# Substitutions in a minibinder against a PD-(D/E)XK transposase

The target is a PD-(D/E)XK nuclease family transposase from Bacillota, or possibly one domain of it.

Target sequence: MSDIFMRNVFKQRECLEYVLQVIMEKQDLKVIDQIIQKDYKNLQGRSAIMDCVARDSEGKQFDVEIQQDNEGASPKRARYHSGLMDMNTLNPGQDFDELPESYVIFITRDDILGYGFPIYHIDRHIKEADDSFQDEAHIIYVNSRKQEDTELGRLMHDLHCKNADEMHSPVLAKRVHELKDTQKGVELMCHEMEKIYSEGMESGEKRGELKAKKETALSLAEMGLPVEKIAKAVNHNVKDVQKWIDETLCVTK

Starting binder sequence: MNFSEEEYEDMLEEADDMIRTLRRFLRRSPREEREKRAKLRRLIRRMRPMSRVFQRALRELRAQ

Predicted structure:
């Protein structure tokens, strides 16, 4: 299934709840709140959009990332997501001990960590004491290629299924059927596909505009125009234009 | 568009499946349901250009 379909499967609370119950090995886990494609802001640095954010009845927070490429699941990205959740959870004046227990979960196509296990649990450790740091910040990696005859392996199989009739989980199968085989479900998915298409066109236009400015700037530089006039001609800041010229024409050597 | 070959393959397959499903709904829909049938036709018309764009992009990636 594509990322767009998976995100829409998990818009139904029962589906995300089931996935968390299996991964956490806690069948009574209850999701009370969720946001799909949550935009976490960082005013001073890098913002991020998280695939599926949930909170359970015990107050635990989850970020579930379904990553089809290996670059999207680096350990440092998991660390950054954990930091963004914390920064967006505490309000000014709250005690730091009010931070809830948090989980950043990456479901990956391949075994990113490379040790051959179906699932990895990562916590900070006090080396001198040989003991857990107990900051209640957790990272989990799940290798979805491992589809063994376990509850987790059957779940990973289902996440790779294209058709509901091949799925083991009734909860996931019912949702996939709803999205693919009902008029309302297909209408929703058509709308979601249109949004991705429109966003891709807008991004491509911005990239094309920048590329054209850069090509024009390099041509004007070869003609001998000063960088200030070049920047004005292409309507772009002088520092960036100078950088383009320096990187491409090697004029400083 | 900034998608991998695999992502374009998935999106193309899903778009084509949606078009086939919409056509099946149209064939099974009573002709008296004019508004419902018109909506189905509009969705098919909106999805076909996207399927063609995904097809073209996939061909270009494979041709390098």
């Amino acid at each position: 299934m594509s990322d767009i379909f998976m995100r829409n499967v998990f818009k139904q609370r029962e589906c995300l709840e089931y996935v968390l119950q299996v991964i956490m090995e806690k069948q009574d886990l209850k999701v009370i709140d969720q946001i799909i494609q949550k935009d976490y802001k960082n005013l001073q640095g890098r913002s991020a959009i998280m695939d599926c954010v949930a909170r359970d009845s015990e107050g635990k927070q989850f970020d579930v990332e379904i990553q089809q490429d290996n670059e999207g699941a680096s350990p440092k990205r998991a660390r950054y997501h954990s930091g963004l959740m914390d920064m967006n959870t505490l309000n000014p004046g709250q005690d730091f001990d009010e931070l809830p227990e948090s989980y950043v979960i990456f479901i990956t196509r391949d075994d990113i960590l490379g040790y051959g296990f179906p699932i990895y649990h990562i916590d900070r450790h006090i080396k001198e004491a040989d003991d857990s740091f107990q900051d209640e910040a957790h990272i989990i990696y799940v290798n979805s290629r491992k589809q063994e005859d376990t509850e987790l392996g059957r779940l990973m199989h289902d996440l790779h299924c294209k058709n509901a009739d091949e799925m083991h989980s009734p909860v996931l199968a019912k949702r996939v059927h709803e999205l693919k085989d009902t008029q309302k479900g297909v209408e929703l998915m058509c709308h979601e596909m249109e949004k991705i298409y429109s966003e891709g066109m807008e991004s491509g236009e911005k990239r094309g505009e920048l590329k054209a400015k850069k090509e024009t700037a390099l041509s004007l530089a070869e003609m001998g125009l000063p960088v200030e006039k070049i920047a004005k001609a292409v309507n772009h800041n002088v520092k960036d234009v100078q950088k383009w010229i320096d990187e491409t024409l090697c004029v400083t050597k | 568009m900034n998608f991998s070959e695999e992502e374009y393959e998935d999106m193309l397959e899903e778009a084509d499946d949606m078009i086939r499903t919409l056509r099946r709904f149209l064939r099974r829909s009573p002709r008296e349901e004019r508004e419902k049938r018109a909506k189905l036709r509009r969705l098919i018309r909106r999805m076909r250009p996207m399927s063609r764009v995904f097809q073209r992009a996939l061909r270009e990636l494979r041709a390098q």

All structures and binding effects here are computed predictions, which only experiments could confirm.

## R24D

Arg24, on the binder's first helix, forms a salt bridge with the target's Asp181. What happens when aspartate reverses its charge?

The variant scores about level with the starting design, which remains the parent, the best design so far and the basis for the next step. Asp24 has no lasting contact with the target, while binder Glu7 gains a hydrogen bond to the backbone of target Asp3. The salt bridge appears dispensable.

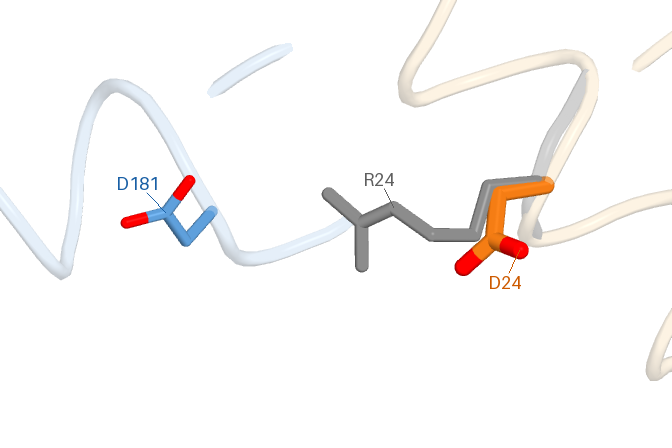
R24D beside target Asp181, with the old side chain in gray, the new one in orange and the target residue in blue. In every panel, a dashed line is a polar contact in that particular model; the discussion ignores those that don't recur across predictions.

## E14D

Glu14, also on the first helix, lies against target Ser2 and hydrogen-bonds to it, backbone included. Does shortening it to aspartate matter?

The prediction hardly moves, and the parent stays. Asp14 keeps the hydrogen bonds and forms a salt bridge with target Lys180, which may offset its looser fit against Ser2.

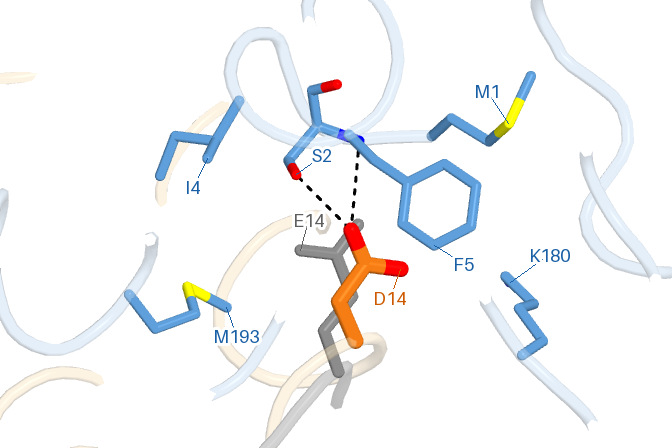
E14D with nearby target residues, including Ser2, Phe5 and Lys180.

## E14H and K39H

Histidine replaces both binder Glu14, the partner of target Ser2, and second-helix Lys39, which forms a salt bridge with target Glu187. How does the pair fare?

It scores on a par with the parent and is set aside. His14 hydrogen-bonds to Ser2 and touches target Phe5, His39 hydrogen-bonds to Glu187, and binder Glu13 loses its packing against target Lys162. Histidine may preserve enough polar contact at both sites.

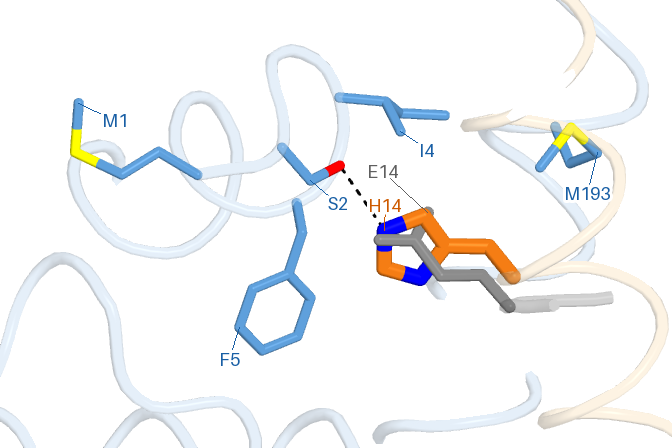
E14H among target residues including Ser2, Phe5 and Met193.

## M11L

Met11, on the binder's first helix, rests against target Met193. What does leucine do in its place?

It outperforms the parent in silico, and M11L is carried forward. Leu11 sits against target Ser2. That contact alone does not explain the predicted gain, though a less flexible, helix-friendly side chain may cost less to hold in position.

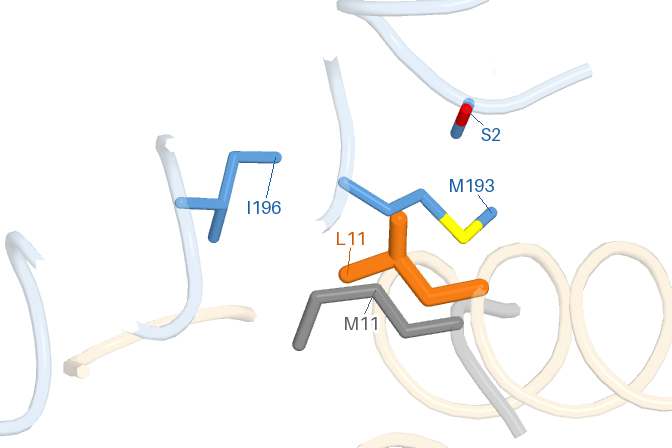
M11L with target Ser2, Met193 and Ile196.

## L11I

The new parent's Leu11 contacts target Ser2. Does isoleucine, which branches closer to the backbone, behave differently?

The two score alike, so leucine stays. Ile11 meets target Ile4 and Met193, hydrophobic contacts that may compensate for isoleucine's weaker preference for helices.

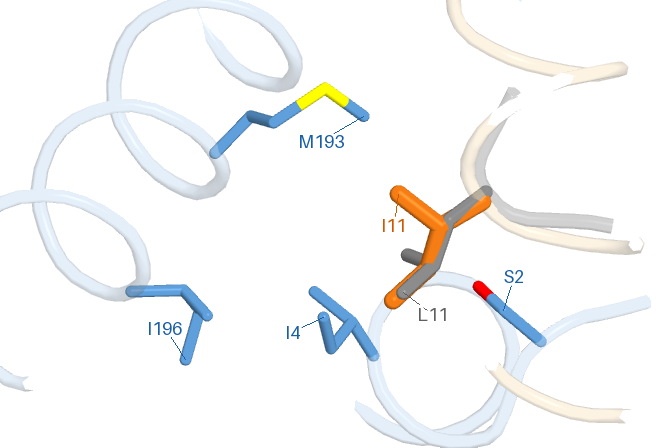
L11I with target Ser2, Ile4, Met193 and Ile196.

## F25Y

Late in the binder's first helix, Phe25 lies across target Thr182 and Gln183. What follows from adding a hydroxyl to the ring?

There is no clear predicted change, and phenylalanine is retained. Tyr25 still contacts Gln183 and hydrogen-bonds to the backbone of target Asp181. Binder Asp17 and Thr21 pick up contacts around target Lys180, while binder Lys39 loses its packing against target Glu187. The site seems to accept the hydroxyl without rewarding it.

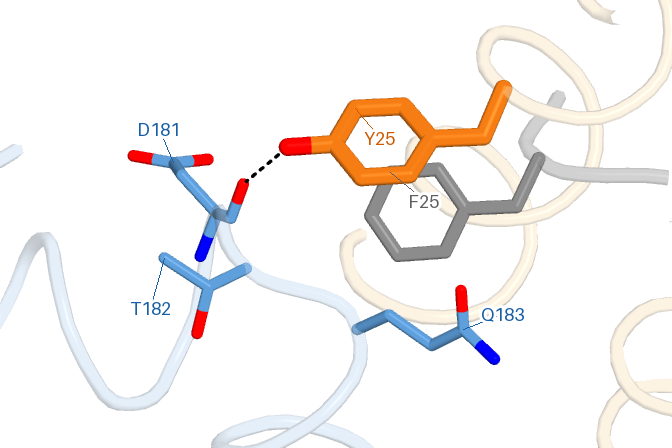
F25Y beside target Asp181, Thr182 and Gln183.

## F25G

Suppose glycine replaces binder Phe25 and the ring it lays over target Thr182 and Gln183. How does the design respond?

The predicted loss is large, and the substitution is dropped. Gly25 makes no persistent target contact. Binder Glu14 also leaves target Phe5, although binder Asn2 gains a hydrogen bond to target Arg207. Glycine probably both removes useful packing and loosens the helix.

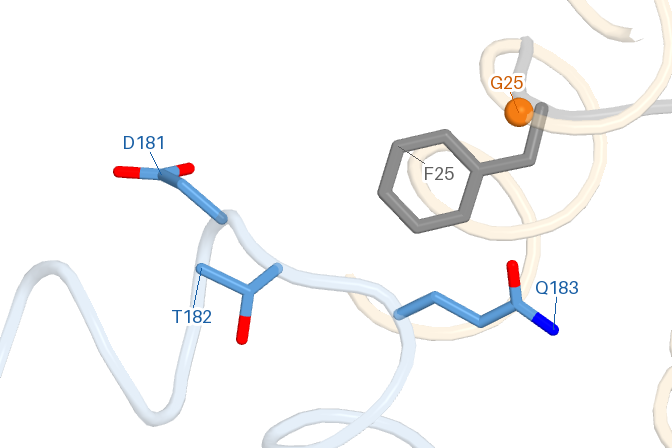
F25G beside target Asp181, Thr182 and Gln183.

## F25K

Lysine offers a long, flexible chain with a charged tip. How does it compare with binder Phe25 against target Thr182 and Gln183?

It underperforms in silico, leaving the parent in place. Lys25 hydrogen-bonds to the backbone of target Asp181 but does not reproduce the ring's packing. Among other shifts, binder Leu40 parts from Gln183, and binder Asp10 hydrogen-bonds to the backbone of target Asp3, bringing two negative charges close. Together, the three variants suggest that position 25 favors an aromatic ring.

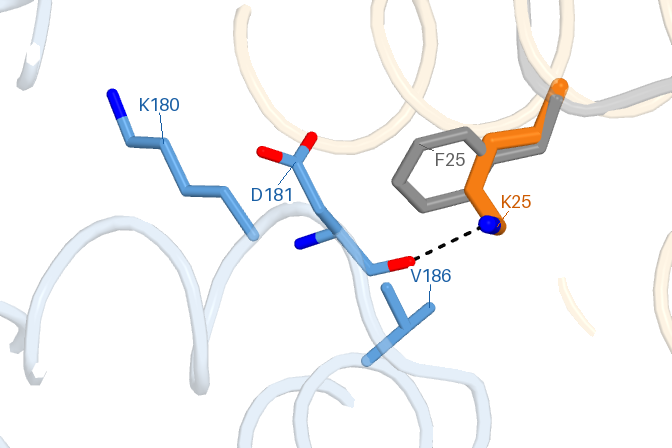
F25K with the old binder overlaid on the new pose, near target Lys180, Asp181 and Val186.

## F3W and V53A

Phe3, in the binder's opening loop, touches target Ile196, and second-helix Val53 touches target Tyr197. What if the first grows to tryptophan while the second shrinks to alanine?

The result is a near tie, and neither is kept. Trp3 reaches target Gly200 as well as Ile196, and Ala53 still meets Tyr197. Both sites may tolerate a change in size, or their effects may cancel.

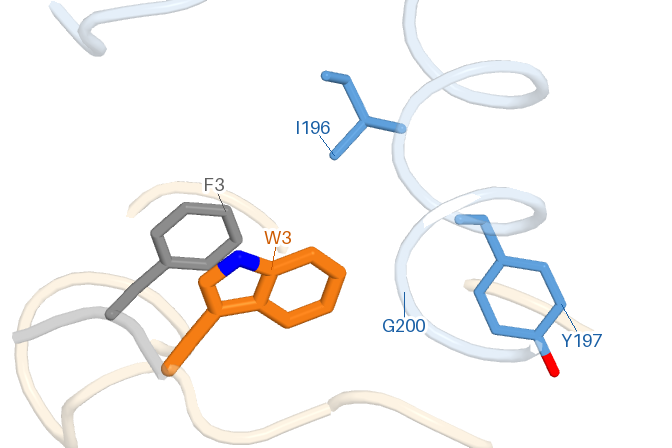
F3W with target Ile196, Tyr197 and Gly200.

## E14L

In this parent, Glu14 hydrogen-bonds to target Ser2 and leans on target Phe5. What is the effect of a nonpolar leucine?

The variant roughly matches the parent, which stands. Leu14 gives up those contacts and settles against target Met193, so hydrophobic packing can apparently stand in for the hydrogen bonds.

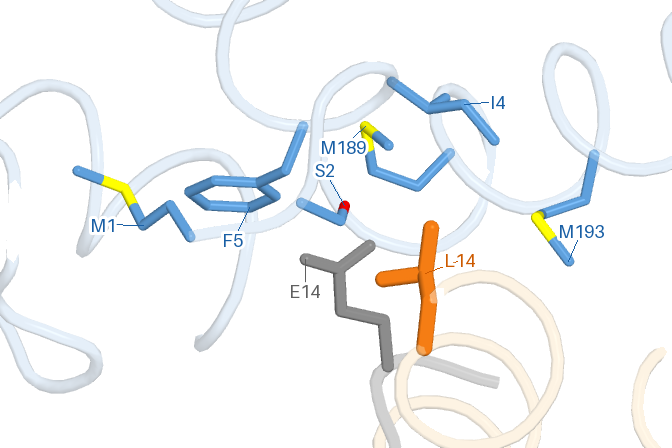
E14L among target residues including Ser2, Phe5 and Met193.

## D10W

First-helix Asp10 contacts target Met1 and Ser2 and forms a salt bridge with target Arg109. How does a bulky tryptophan fare here?

It scores neither clearly above nor below the parent and is not adopted. Trp10 hydrogen-bonds to Ser2 and lies against target Ser2, Ile4 and Met193. The added packing may be offset by losing the salt bridge, along with binder Glu14's contact with target Phe5 and a hydrogen bond from Glu14 to Ser2.

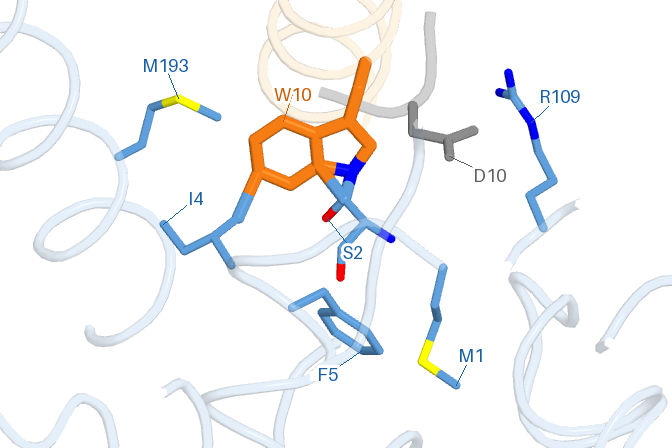
D10W with target residues including Ser2, Ile4, Arg109 and Met193.

## M18P and R46S

First-helix Met18 nestles among target Val186, Met189, Cys190 and Met193, while second-helix Arg46 forms a salt bridge with target Glu194. What happens when they become proline and serine, respectively?

The pair scores far below the parent and is discarded. The modelled placement is too uncertain to assign contacts. Proline is a plausible cause, since it disrupts helical hydrogen bonding and lacks methionine's reach, but this step alone cannot separate the substitutions.

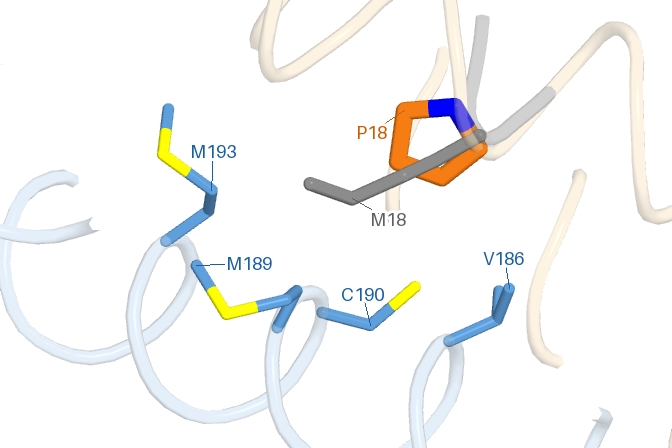
M18P with target Val186, Met189, Cys190 and Met193.

## E14W and V53T

Tryptophan replaces binder Glu14, which contacts target Ser2 and Phe5, and threonine replaces binder Val53, which contacts target Tyr197. Does the balance shift?

The predicted effect is neutral, so the parent continues. Trp14 spreads over target Ile4, Phe5, Met189 and Met193, while Thr53 keeps the Tyr197 contact and adds a hydrogen bond to it. Position 14 again seems to trade polar contacts for hydrophobic ones at little net benefit.

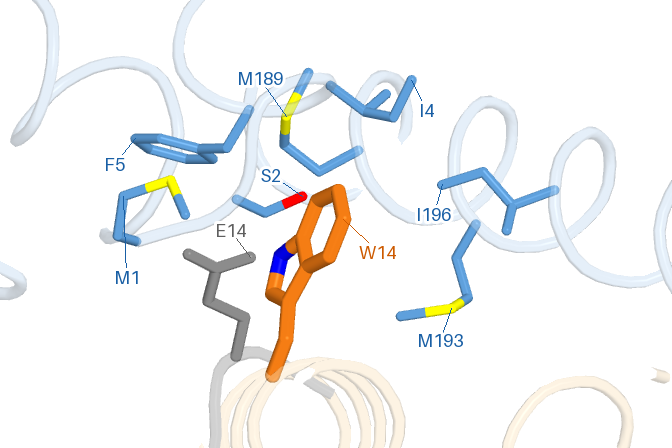
E14W among target residues including Ile4, Phe5, Met189 and Met193.

## L22N

First-helix Leu22 rests on target Val186. What comes of using asparagine, which is similar in size but polar?

The design underperforms by a wide margin in silico, and leucine stays. Asn22 only grazes target Val186 and Cys190, and binder Glu14 loses contact with target Phe5. An amide is probably ill suited to this nonpolar surface, and asparagine may also weaken the helix.

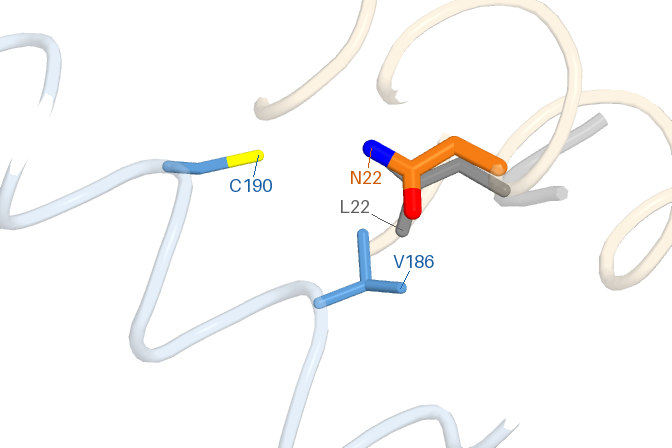
L22N beside target Val186 and Cys190.

## R46S

Binder Arg46 lies along target Glu194 and pairs with its charge. What does serine do here as a single substitution?

It brings a predicted gain and joins M11L in the new parent. Ser46 touches and hydrogen-bonds to Glu194, and binder Lys36 gains a hydrogen bond to target Gln183. A short side chain may engage the glutamate without the cost of ordering a long arginine. The result also points to proline as the source of the earlier pair's predicted loss.

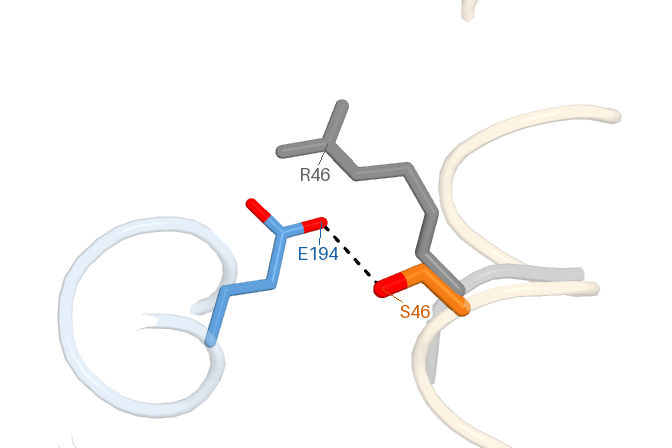
R46S beside target Glu194.

## V53S

Binder Val53 sits against the ring of target Tyr197. How does a small, polar serine compare?

The prediction is much the same, and valine remains. Ser53 still meets Tyr197, though binder Ser46 and Met47 lose their packing against target Glu194 and Met193, respectively. Alongside the alanine and threonine variants, this suggests that position 53 accepts various small residues.

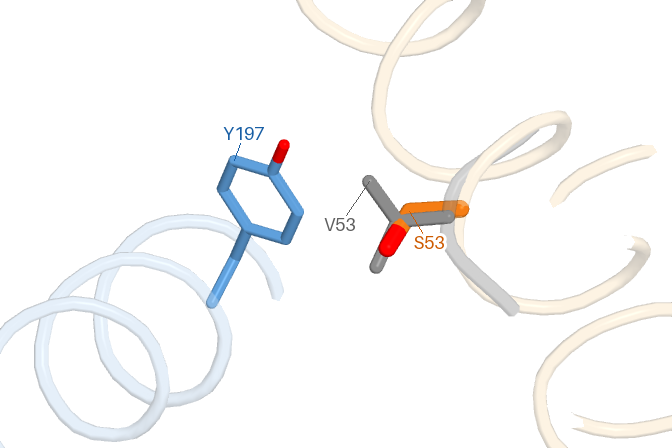
V53S beside target Tyr197.

## T21A and M50I

First-helix Thr21 just brushes target Lys180 and Val186, while second-helix Met50 contacts target Met193, Glu194 and Tyr197. What results from alanine at 21 and isoleucine at 50?

This variant scores above the parent, and both substitutions are carried forward. Ala21 fits against Val186, and Ile50 keeps methionine's partners. Binder Met1 now touches target Ile196 and binder Asp17 forms a salt bridge with Lys180, while binder Lys36 lets go of target Gln183. Alanine may steady the helix and isoleucine may pack more rigidly, but neither can be credited alone.

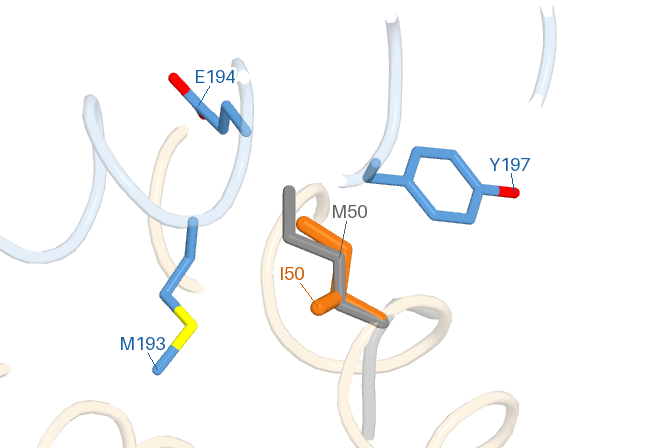
M50I with target Met193, Glu194 and Tyr197.

## E6G and E13D

On the binder's first helix, Glu6 forms salt bridges with target Arg109 and Arg145 but lies near the negatively charged target Asp110. Binder Glu13 pairs with target Lys162. What if they become glycine and aspartate, respectively?

The variant comes out about even with the parent and is not kept. Gly6 has only a faint contact with Arg109, while Asp13 preserves the bridge to Lys162. Relief from repulsion by Asp110 may balance the lost attractions.

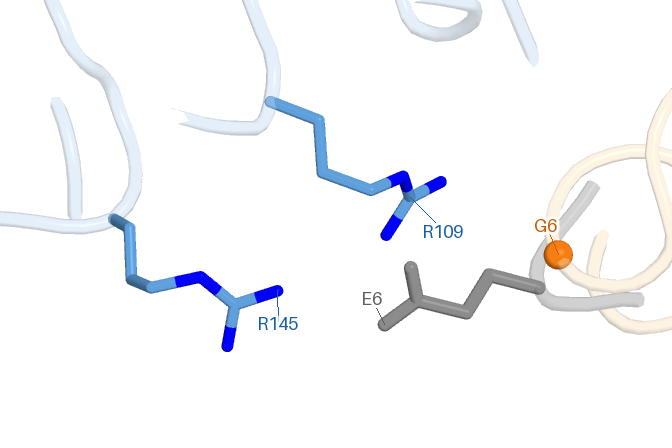
E6G with target Arg109 and Arg145.

## M11L, T21A, R46S and M50I together

The best design overall carries these four substitutions. It far outperforms the starting design in silico, and its interface is predicted with confidence.

Final binder sequence: MNFSEEEYEDLLEEADDMIRALRRFLRRSPREEREKRAKLRRLIRSMRPISRVFQRALRELRAQ

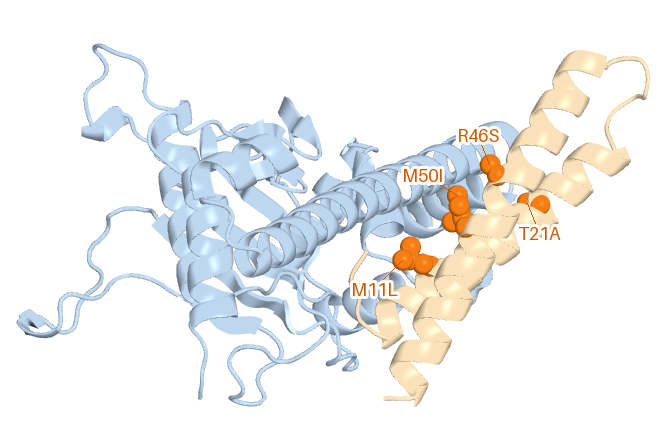
The whole final complex, with the target in pale blue, the binder in pale orange and the side chains that differ from the start as orange spheres.

## What this target wants from a binder

The predictions favor a nonpolar binder face along the target helix from Gln183 to Tyr197. The clearest preferences are for an aromatic ring at binder position 25 and a hydrophobic residue such as leucine at 22. Binder Met18 also appears central, though it is tested only with proline, in a paired step. On the second helix, Leu40, Leu43, Met47 and Phe54 extend this face but are never varied.

Around that core, the predictions favor leucine or isoleucine at binder position 11, serine at 46 facing target Glu194, and alanine at 21 together with isoleucine at 50. Positions 14 and 53 accept varied chemistry, and the salt bridges from positions 6, 10, 24 and 39 each seem replaceable. Extra bulk at 3, 10 or 14 brings no predicted gain in the variants tried.

The choices to avoid, as modelled, are glycine or lysine at 25, asparagine at 22 and, most likely, proline at 18, all of which take a nonpolar side chain's reach away from the target helix.